Changes at the Interface of a Nanobody and a Peptide Synthase

The target is a peptide synthase from Legionella quinlivanii; the sequence may be one domain of it.

Target sequence: MNTQQFNTLIADEEIPDGLIDSLQKCWLELFNSTSIDLNESFFHLGADSITVLKLLFRIQQQFGIRLVFRDIFENPTINLQAHLIKCKTHELS

Starting nanobody, numbered straight along the chain: QVQLVESGGGLVQAGGSLRLSCAASGFIDNILQMRWYRQAPGKEREWVAAILVPTGITYYADSVKGRFTISRDNAKNTVYLQMNSLKPEDTAVYYCNVKVLIEPFDEEDYWGQGTQVTVSA

The predicted pose of the binder on its target:
Amino acid sequence: MNTQQFNTLIADEEIPDGLIDSLQKCWLELFNSTSIDLNESFFHLGADSITVLKLLFRIQQQFGIRLVFRDIFENPTINLQAHLIKCKTHELS
Amino acid sequence: QVQLVESGGGLVQAGGSLRLSCAASGFIDNILQMRWYRQAPGKEREWVAAILVPTGITYYADSVKGRFTISRDNAKNTVYLQMNSLKPEDTAVYYCNVKVLIEPFDEEDYWGQGTQVTVSA
Repeated sequence: MNTQQFNTLIADEEIPDGLIDSLQKCWLELFNSTSIDLNESFFHLGADSITVLKLLFRIQQQFGIRLVFRDIFENPTINLQAHLIKCKTHELS
Repeated sequence: QVQLVESGGGLVQAGGSLRLSCAASGFIDNILQMRWYRQAPGKEREWVAAILVPTGITYYADSVKGRFTISRDNAKNTVYLQMNSLKPEDTAVYYCNVKVLIEPFDEEDYWGQGTQVTVSA
């Protein structure tokens, strides 16, 4: 994350410490990768519908947030998904 | 079933501190989040803070950031809310909530009875 991206995230809404790191770990495991750029598209990495389901469940397990397919299509990067998870954390089920 | 018991509410002067506790018991193996909400008279219930149990990540509403701290006893599924620098605006019934994973993509919320916090000027 460059300085401008970091400042933008802080200015809009503070991302909790460790959220991006934990979400990145989920992606790295799904793609068997050692590095993924925070603005890389989930779908550019070769994801299919099974990969999306695995991500949705990993997000549920790690963050307690129930997302749907549309959420991944509309928020295809780690940075976008981290913001979505933060916004949804306080919602009632 | 999960049972939640809150404690620690009371009357305190502005600038003072209180510590709320919420002990979870019953079927507690798959708790995903432990959260605090509050409801002041005539207002909607609002979220205050959360801790993600698997990761330890904490979240706060802007109105309490820097003054309140959520924490969890690692061994006992008990969540705490340390409330410092209390203001009359913090007066509310505070509710504990836990979110539990039932099955993949199936979650349930459980609520405590609430504990009254009153902050006098």

Nobody has measured binding here: every structure, contact and score below comes from a structure prediction model.

Problem: Trial 1 makes the change P104T in CDR3 of the starting nanobody, which is the first working design. A rigid, nonpolar proline becomes a small, polar threonine. Does the score move?

Solution: It scores level with the working design, which stays as it was. P104 rests against the target's F57, and T104 does the same. The neighboring F105 also picks up contact with the target's L53. Since the contact with F57 survives, the swap probably costs little.

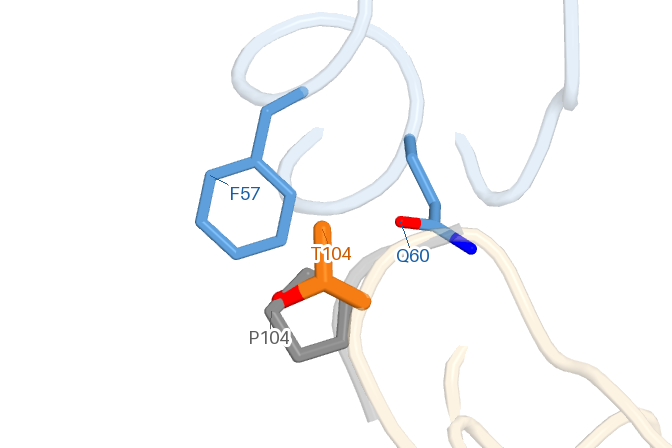
Close-up of P104T, with the old side chain in gray, the new one in orange and the target's F57 and Q60 in blue. In every panel, a dashed line is a polar contact in that particular model; only those that persist from model to model count as bonds in the text.

Problem: Trial 2 makes the paired change P54K/T55V in CDR2. Position 54 gains a long, positively charged chain, and position 55 trades a hydroxyl for a purely nonpolar side chain. Where does the pair land?

Solution: The pair scores above the working design and is carried forward. P54 only grazes the target's Q61 and Q62, while K54 lies firmly against Q62. T55 touches Q62; V55 reaches both Q62 and F63. Elsewhere, D109 loses a hydrogen bond to the backbone of S93. Nonpolar valine probably suits the ring of F63, but the changes came together, so neither can claim the gain.

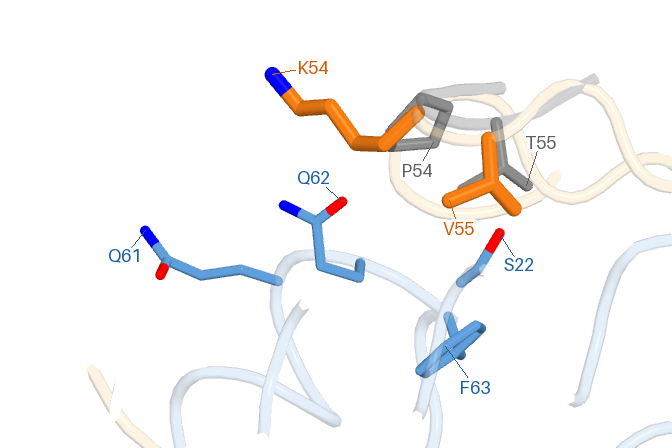
Close-up of T55V and P54K, with the target's S22, Q61, Q62 and F63.

Problem: Trial 3 makes the paired change L32Y/F105L. In CDR1, a leucine becomes a larger aromatic residue with a hydroxyl; in CDR3, a phenylalanine loses its ring. What does the exchange do?

Solution: It scores far below the working design, so neither change is kept. Before it, L32 sits against the target's Q61 and G64, and F105 against L56 and F57, with F105's own backbone hydrogen-bonded to Q60 and R66. Afterward the model cannot settle on a placement, leaving no new contacts to compare. The result doesn't say which change does the damage.

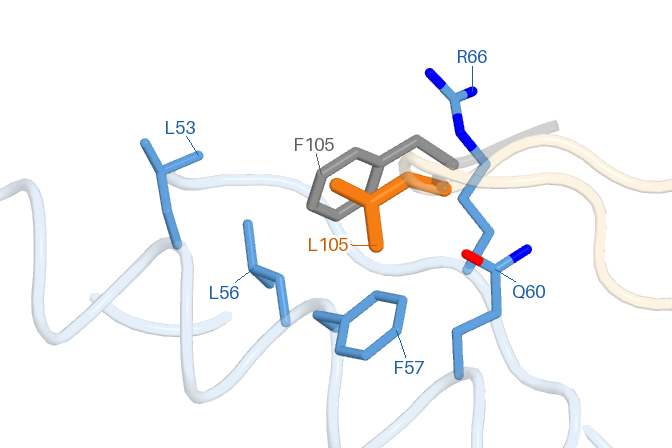
Close-up of F105L, with the target's L53, L56, F57, Q60 and R66.

Problem: Trial 4 makes the single change I57K in CDR2, putting a long, positively charged side chain where a branched, nonpolar one was. Can the position take it?

Solution: No: the variant scores far below the working design and is dropped. I57 nestles against the target's P16, G18 and L19. With K57, the predicted placement becomes unreliable. The likely reason is charge, because lysine gains little from a largely nonpolar surface.

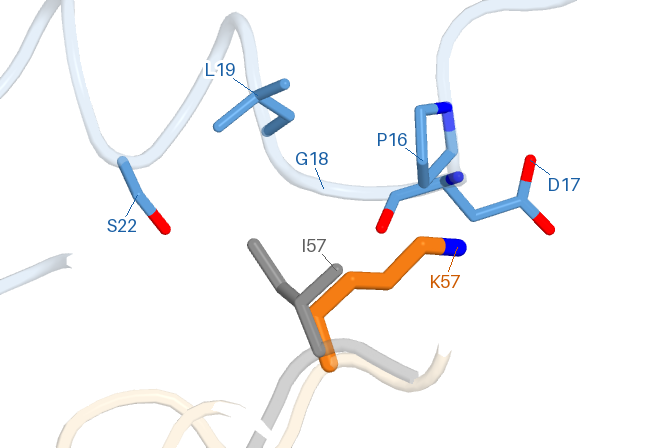
Close-up of I57K, the variant laid onto the earlier design's pose, with the target's P16, D17, G18, L19 and S22.

Problem: Trial 5 makes the paired change V55L/E103T. Position 55, in CDR2, stays nonpolar but grows; position 103, in CDR3, loses its negative charge. How does the pair compare?

Solution: It scores far below the working design, which is retained. V55 had rested against the target's Q62 and F63, whereas E103 merely brushed Q60. The variant gives no dependable pose. Leucine's extra size may be unwelcome at 55, but E103T came with it, and the contacts don't settle the matter.

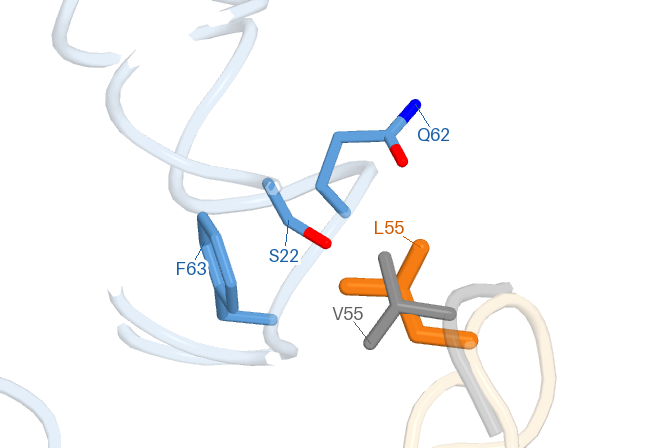
Close-up of V55L, with the target's S22, Q62 and F63.

Problem: Trial 6 makes the single change L52E in CDR2, replacing a nonpolar side chain with a negatively charged one. What follows?

Solution: The variant scores far below the working design and goes no further. L52 lies against the target's F63, and with E52 the model loses its grip on where the binder sits. A full charge beside an aromatic ring is a plausible cause.

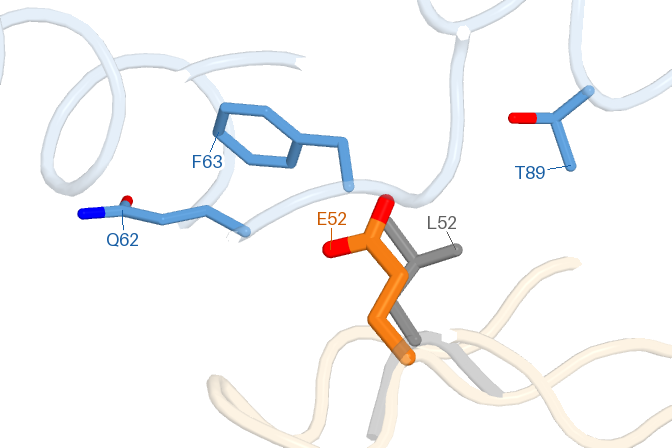
Close-up of L52E, with the target's Q62, F63 and T89.

Problem: Trial 7 makes the paired change R35I/Y59E. In CDR1, a positive charge gives way to a nonpolar side chain; in CDR2, an aromatic residue becomes a negatively charged one. What is the outcome?

Solution: This pair, too, scores far below the working design and is not kept. R35 had only light contact with the target's E91 and S93, while Y59 was well seated against P16, K86 and T89. No trustworthy placement remains. A glutamate near K86 might have been expected to help, so the contacts don't explain the loss, nor can it be pinned on one change.

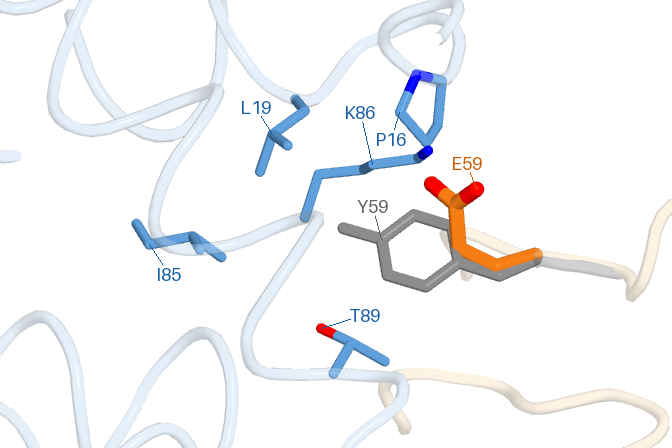
Close-up of Y59E, the variant laid onto the earlier design's pose, with the target's P16, L19, I85, K86 and T89.

Problem: Trial 8 makes the paired change Q33D/L52M. A neutral, polar residue in CDR1 becomes a shorter, negatively charged one, and a CDR2 leucine becomes a more flexible nonpolar methionine. Does the interface hold?

Solution: It scores far below the working design, which stands. The side chain of Q33 hydrogen-bonds to the backbone of the target's F63 and G64, and L52 touches F63. The variant has no reliable pose. The shorter, charged aspartate may be unable to replace glutamine, though L52M could share the blame.

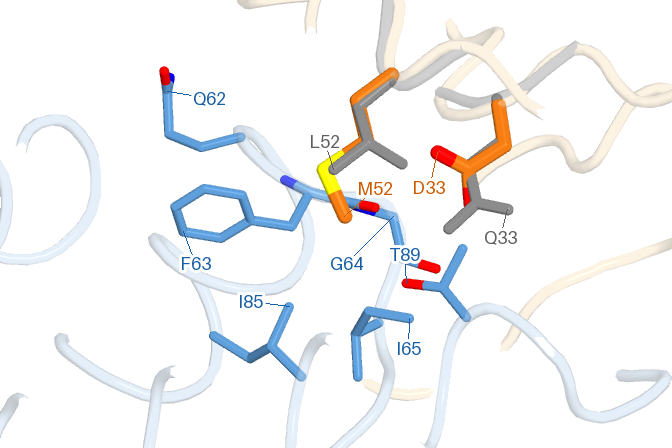
Close-up of Q33D and L52M, the variant laid onto the earlier design's pose, with the target's Q62, F63, G64, I65, I85 and T89.

Problem: Trial 9 makes the paired change K54M/D106L, removing a positive charge from CDR2 and a negative one from CDR3. Do the charges matter?

Solution: Apparently little, since the pair scores level with the working design, which is left unchanged. M54 rests against the target's Q62 just as K54 did. D106 skimmed Q60, and L106 skims Q60 and R66. D109 regains its hydrogen bond to the backbone of S93. Small opposing effects could still be hidden in the pair.

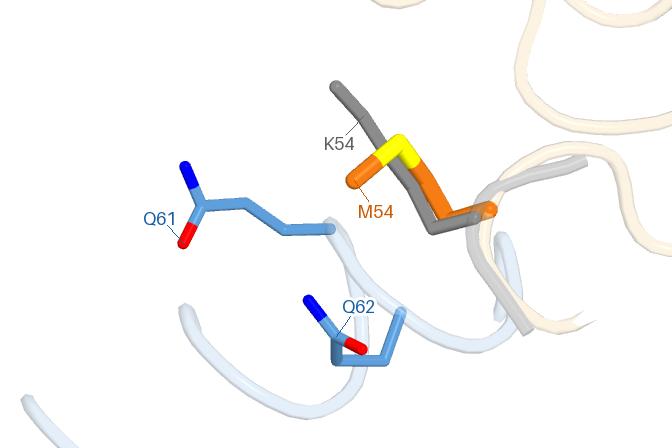
Close-up of K54M, with the target's Q61 and Q62.

Problem: Trial 10 makes the single change Q33H in CDR1, exchanging one polar side chain for another that carries an aromatic ring. Is it a fair substitute?

Solution: It scores far below the working design and is set aside. H33 still hydrogen-bonds to the backbone of the target's F63, but only leans on G64, where Q33 had bonded to the backbone. Y59 gains H90. However, Y37 and W111 let go of L92, and K99 loses its hydrogen bond to the backbone of G64. Histidine's different shape probably disturbs more than its own spot.

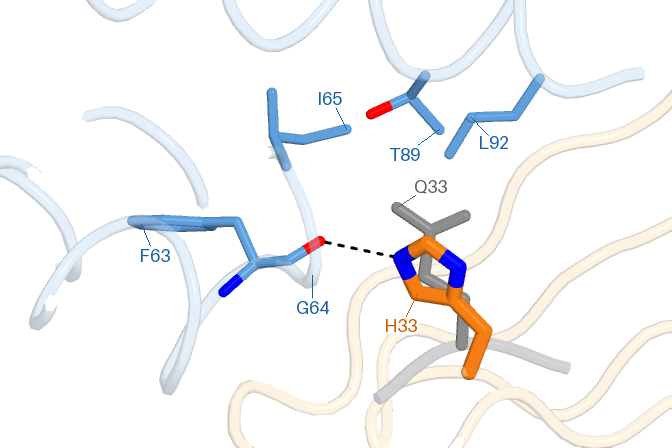
Close-up of Q33H, with the target's F63, G64, I65, T89 and L92.

Problem: Trial 11 makes the change F105L in CDR3, this time alone. How much does the ring matter?

Solution: The variant scores below the working design and is not adopted. L105 keeps its backbone hydrogen bonds to the target's Q60 and R66 and still meets L56, but it gives up F57. Losing a broad aromatic surface next to F57 is the likely cost. The drop is smaller than in trial 3, which suggests that L32Y, alone or in combination, added to the harm there.

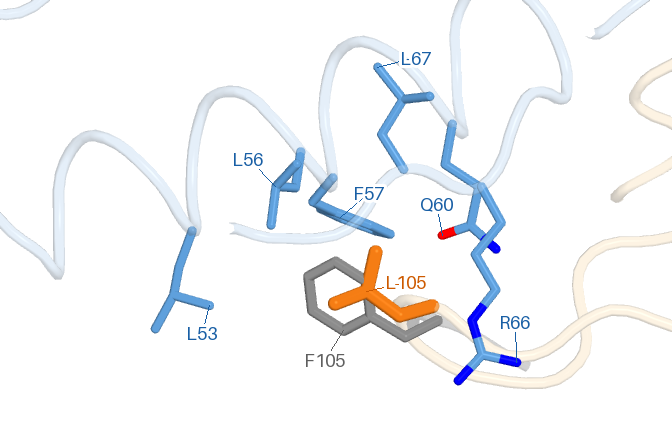
Close-up of F105L, with the target's L53, L56, F57, Q60, R66 and L67.

Problem: Trial 12 makes the single change L52S in CDR2, swapping a nonpolar side chain for a small one with a hydroxyl. What becomes of the score?

Solution: It scores far above the working design and replaces it. S52 still touches the target's F63 and adds a side-chain hydrogen bond to that residue's backbone. L32 now reaches Q60 and I57 reaches F63, while Q33 loses its bond to the backbone of G64. A small, uncharged polar group seems to suit this spot, where charged glutamate did not.

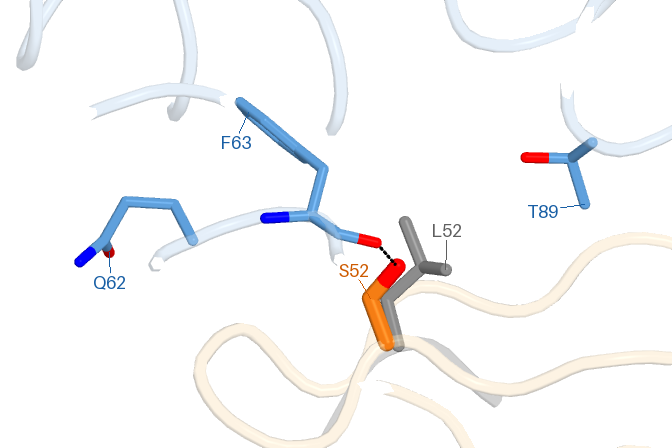
Close-up of L52S, with the target's Q62, F63 and T89.

Problem: Trial 13 makes the paired change V55I/E107Q. The CDR2 residue grows slightly, and the CDR3 residue loses its negative charge. Which way does the score go?

Solution: The pair scores below the working design, which remains in place. I55 keeps V55's contacts with the target's Q62 and F63. Q107 still bonds to Q60 and adds a bond to the backbone of G64, but leaves R66. R35, Y37 and K99 gain hydrogen bonds to the target's backbone, while L32, P104 and F105 each lose a contact. Giving up a negative charge near R66 may hurt, though V55I is not ruled out.

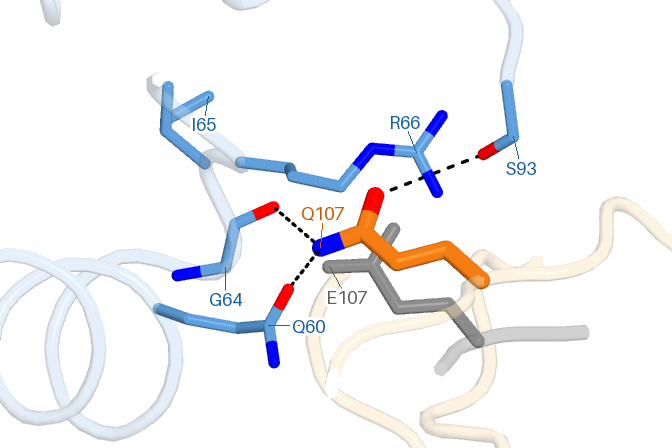
Close-up of E107Q, with the target's Q60, G64, I65, R66 and S93.

Problem: Trial 14 makes the paired change A50Y/Y59L, both in CDR2. A tiny residue becomes a large aromatic one, and a tyrosine loses its ring and hydroxyl. Is this a good trade?

Solution: It scores below the working design, so the pair is discarded. Y50 bonds to the backbone of the target's F63 and lies against T89, which A50 hardly reached. L59 retains Y59's contacts with P16, K86 and T89. R35 gains T89 and the backbone of E91, and Q33 trades the backbone of F63 for that of G64. S52, however, loses F63 entirely, perhaps crowded out by the bulky Y50.

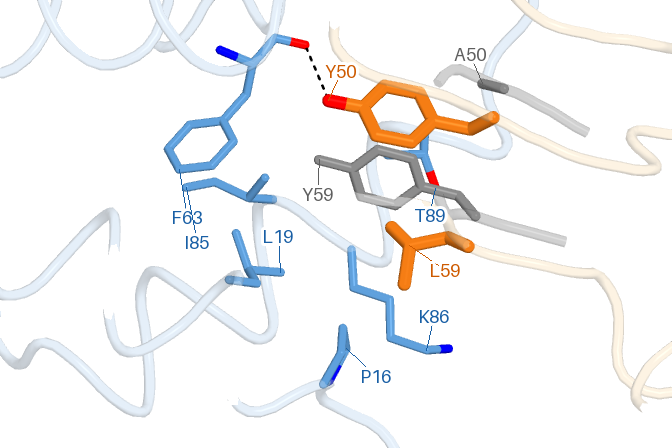
Close-up of Y59L and A50Y, with the target's P16, L19, F63, I85, K86 and T89.

Problem: Trial 15 makes the paired change L32G/K99N. CDR1 loses a whole side chain, and a long, charged CDR3 residue becomes a short, neutral, polar one. What does the model predict?

Solution: The pair scores above the working design and is carried forward. G32 barely meets the target's F63 and G64, whereas L32 rested on Q60 and G64. N99 preserves K99's hydrogen bond to the backbone of G64. New hydrogen bonds link N30 to Q61, Q33 to T89 and K54 to the backbone of Q61. In exchange, K54 leaves Q62, I57 leaves F63 and P104 leaves F57. Removing leucine's bulk may give its neighbors room, but the two changes can't be separated.

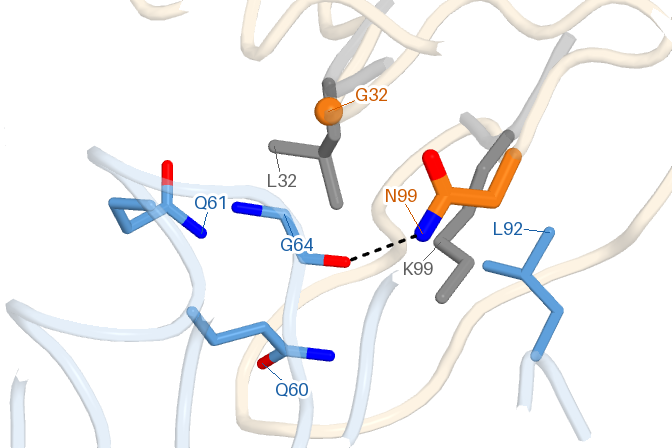
Close-up of L32G and K99N, with the target's Q60, Q61, G64 and L92.

Problem: Trial 16 makes the paired change N30H/V55F, bringing an aromatic ring into CDR1 and another into CDR2. Do the rings help?

Solution: They do not: the pair scores far below the working design, which is kept. H30 has no lasting contact in place of N30's hydrogen bond to the target's Q61. F55 touches Q61 and Q62 but misses F63. Q33 now leans on T89, I57 on F63, and D109 bonds to S93. Against that, R35 loses L92, and S52 and K54 lose their bonds to the backbones of F63 and Q61. Phenylalanine may be too large for position 55, but N30H clouds the verdict.

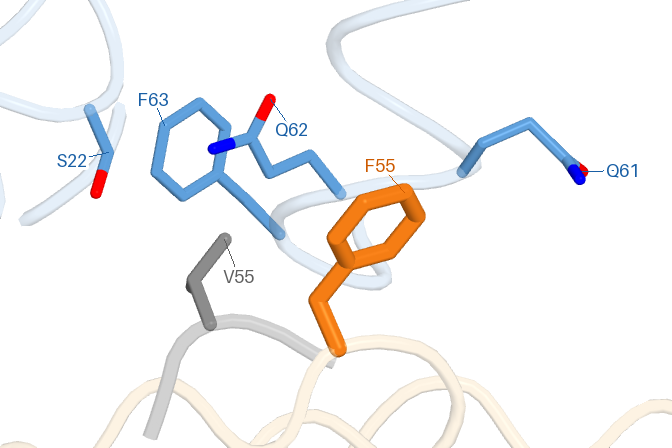
Close-up of V55F, with the target's S22, Q61, Q62 and F63.

The best design overall is the one from trial 15, which carries L32G/L52S/P54K/T55V/K99N and is predicted to score far above the start.

Final nanobody: QVQLVESGGGLVQAGGSLRLSCAASGFIDNIGQMRWYRQAPGKEREWVAAISVKVGITYYADSVKGRFTISRDNAKNTVYLQMNSLKPEDTAVYYCNVNVLIEPFDEEDYWGQGTQVTVSA

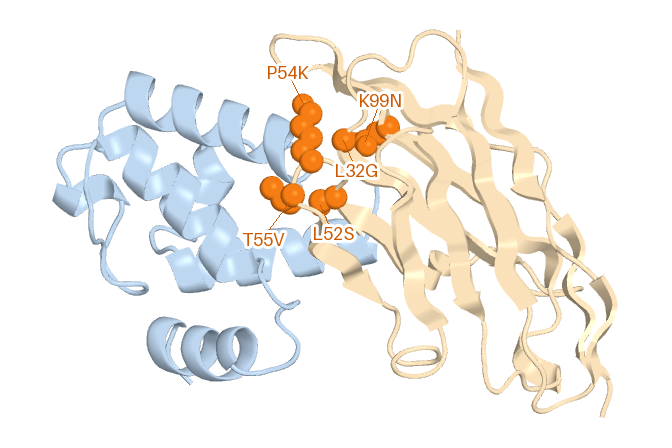
The whole final complex, with the target in pale blue, the binder in pale orange and the side chains that differ from the start as orange spheres.

What does this target want from a binder? The predictions favor a small, polar, uncharged side chain at position 52, beside the target's F63: serine gains greatly, while glutamate fails. They favor a nonpolar residue at 57, against P16, G18 and L19, and advise against lysine there. At 105, phenylalanine is preferred to leucine, facing L53, L56 and F57. Glutamine at 33 should stay, since histidine alone costs a great deal.

Other lessons are less certain because changes came in pairs. Valine at 55 looks suitable near Q62 and F63, and every pair with a larger residue there scores lower. Glycine at 32 and asparagine at 99 work together, while tyrosine at 32 appears only in a failed pair. Keeping Y59 near P16, K86 and T89, and E107 near Q60 and R66, is the cautious choice. Positions 54 and 104 look more forgiving: lysine or methionine at 54, and proline or threonine at 104, give similar predictions. Above all, the predictions warn against putting a charge against the nonpolar patches, or bulk where a small residue already fits.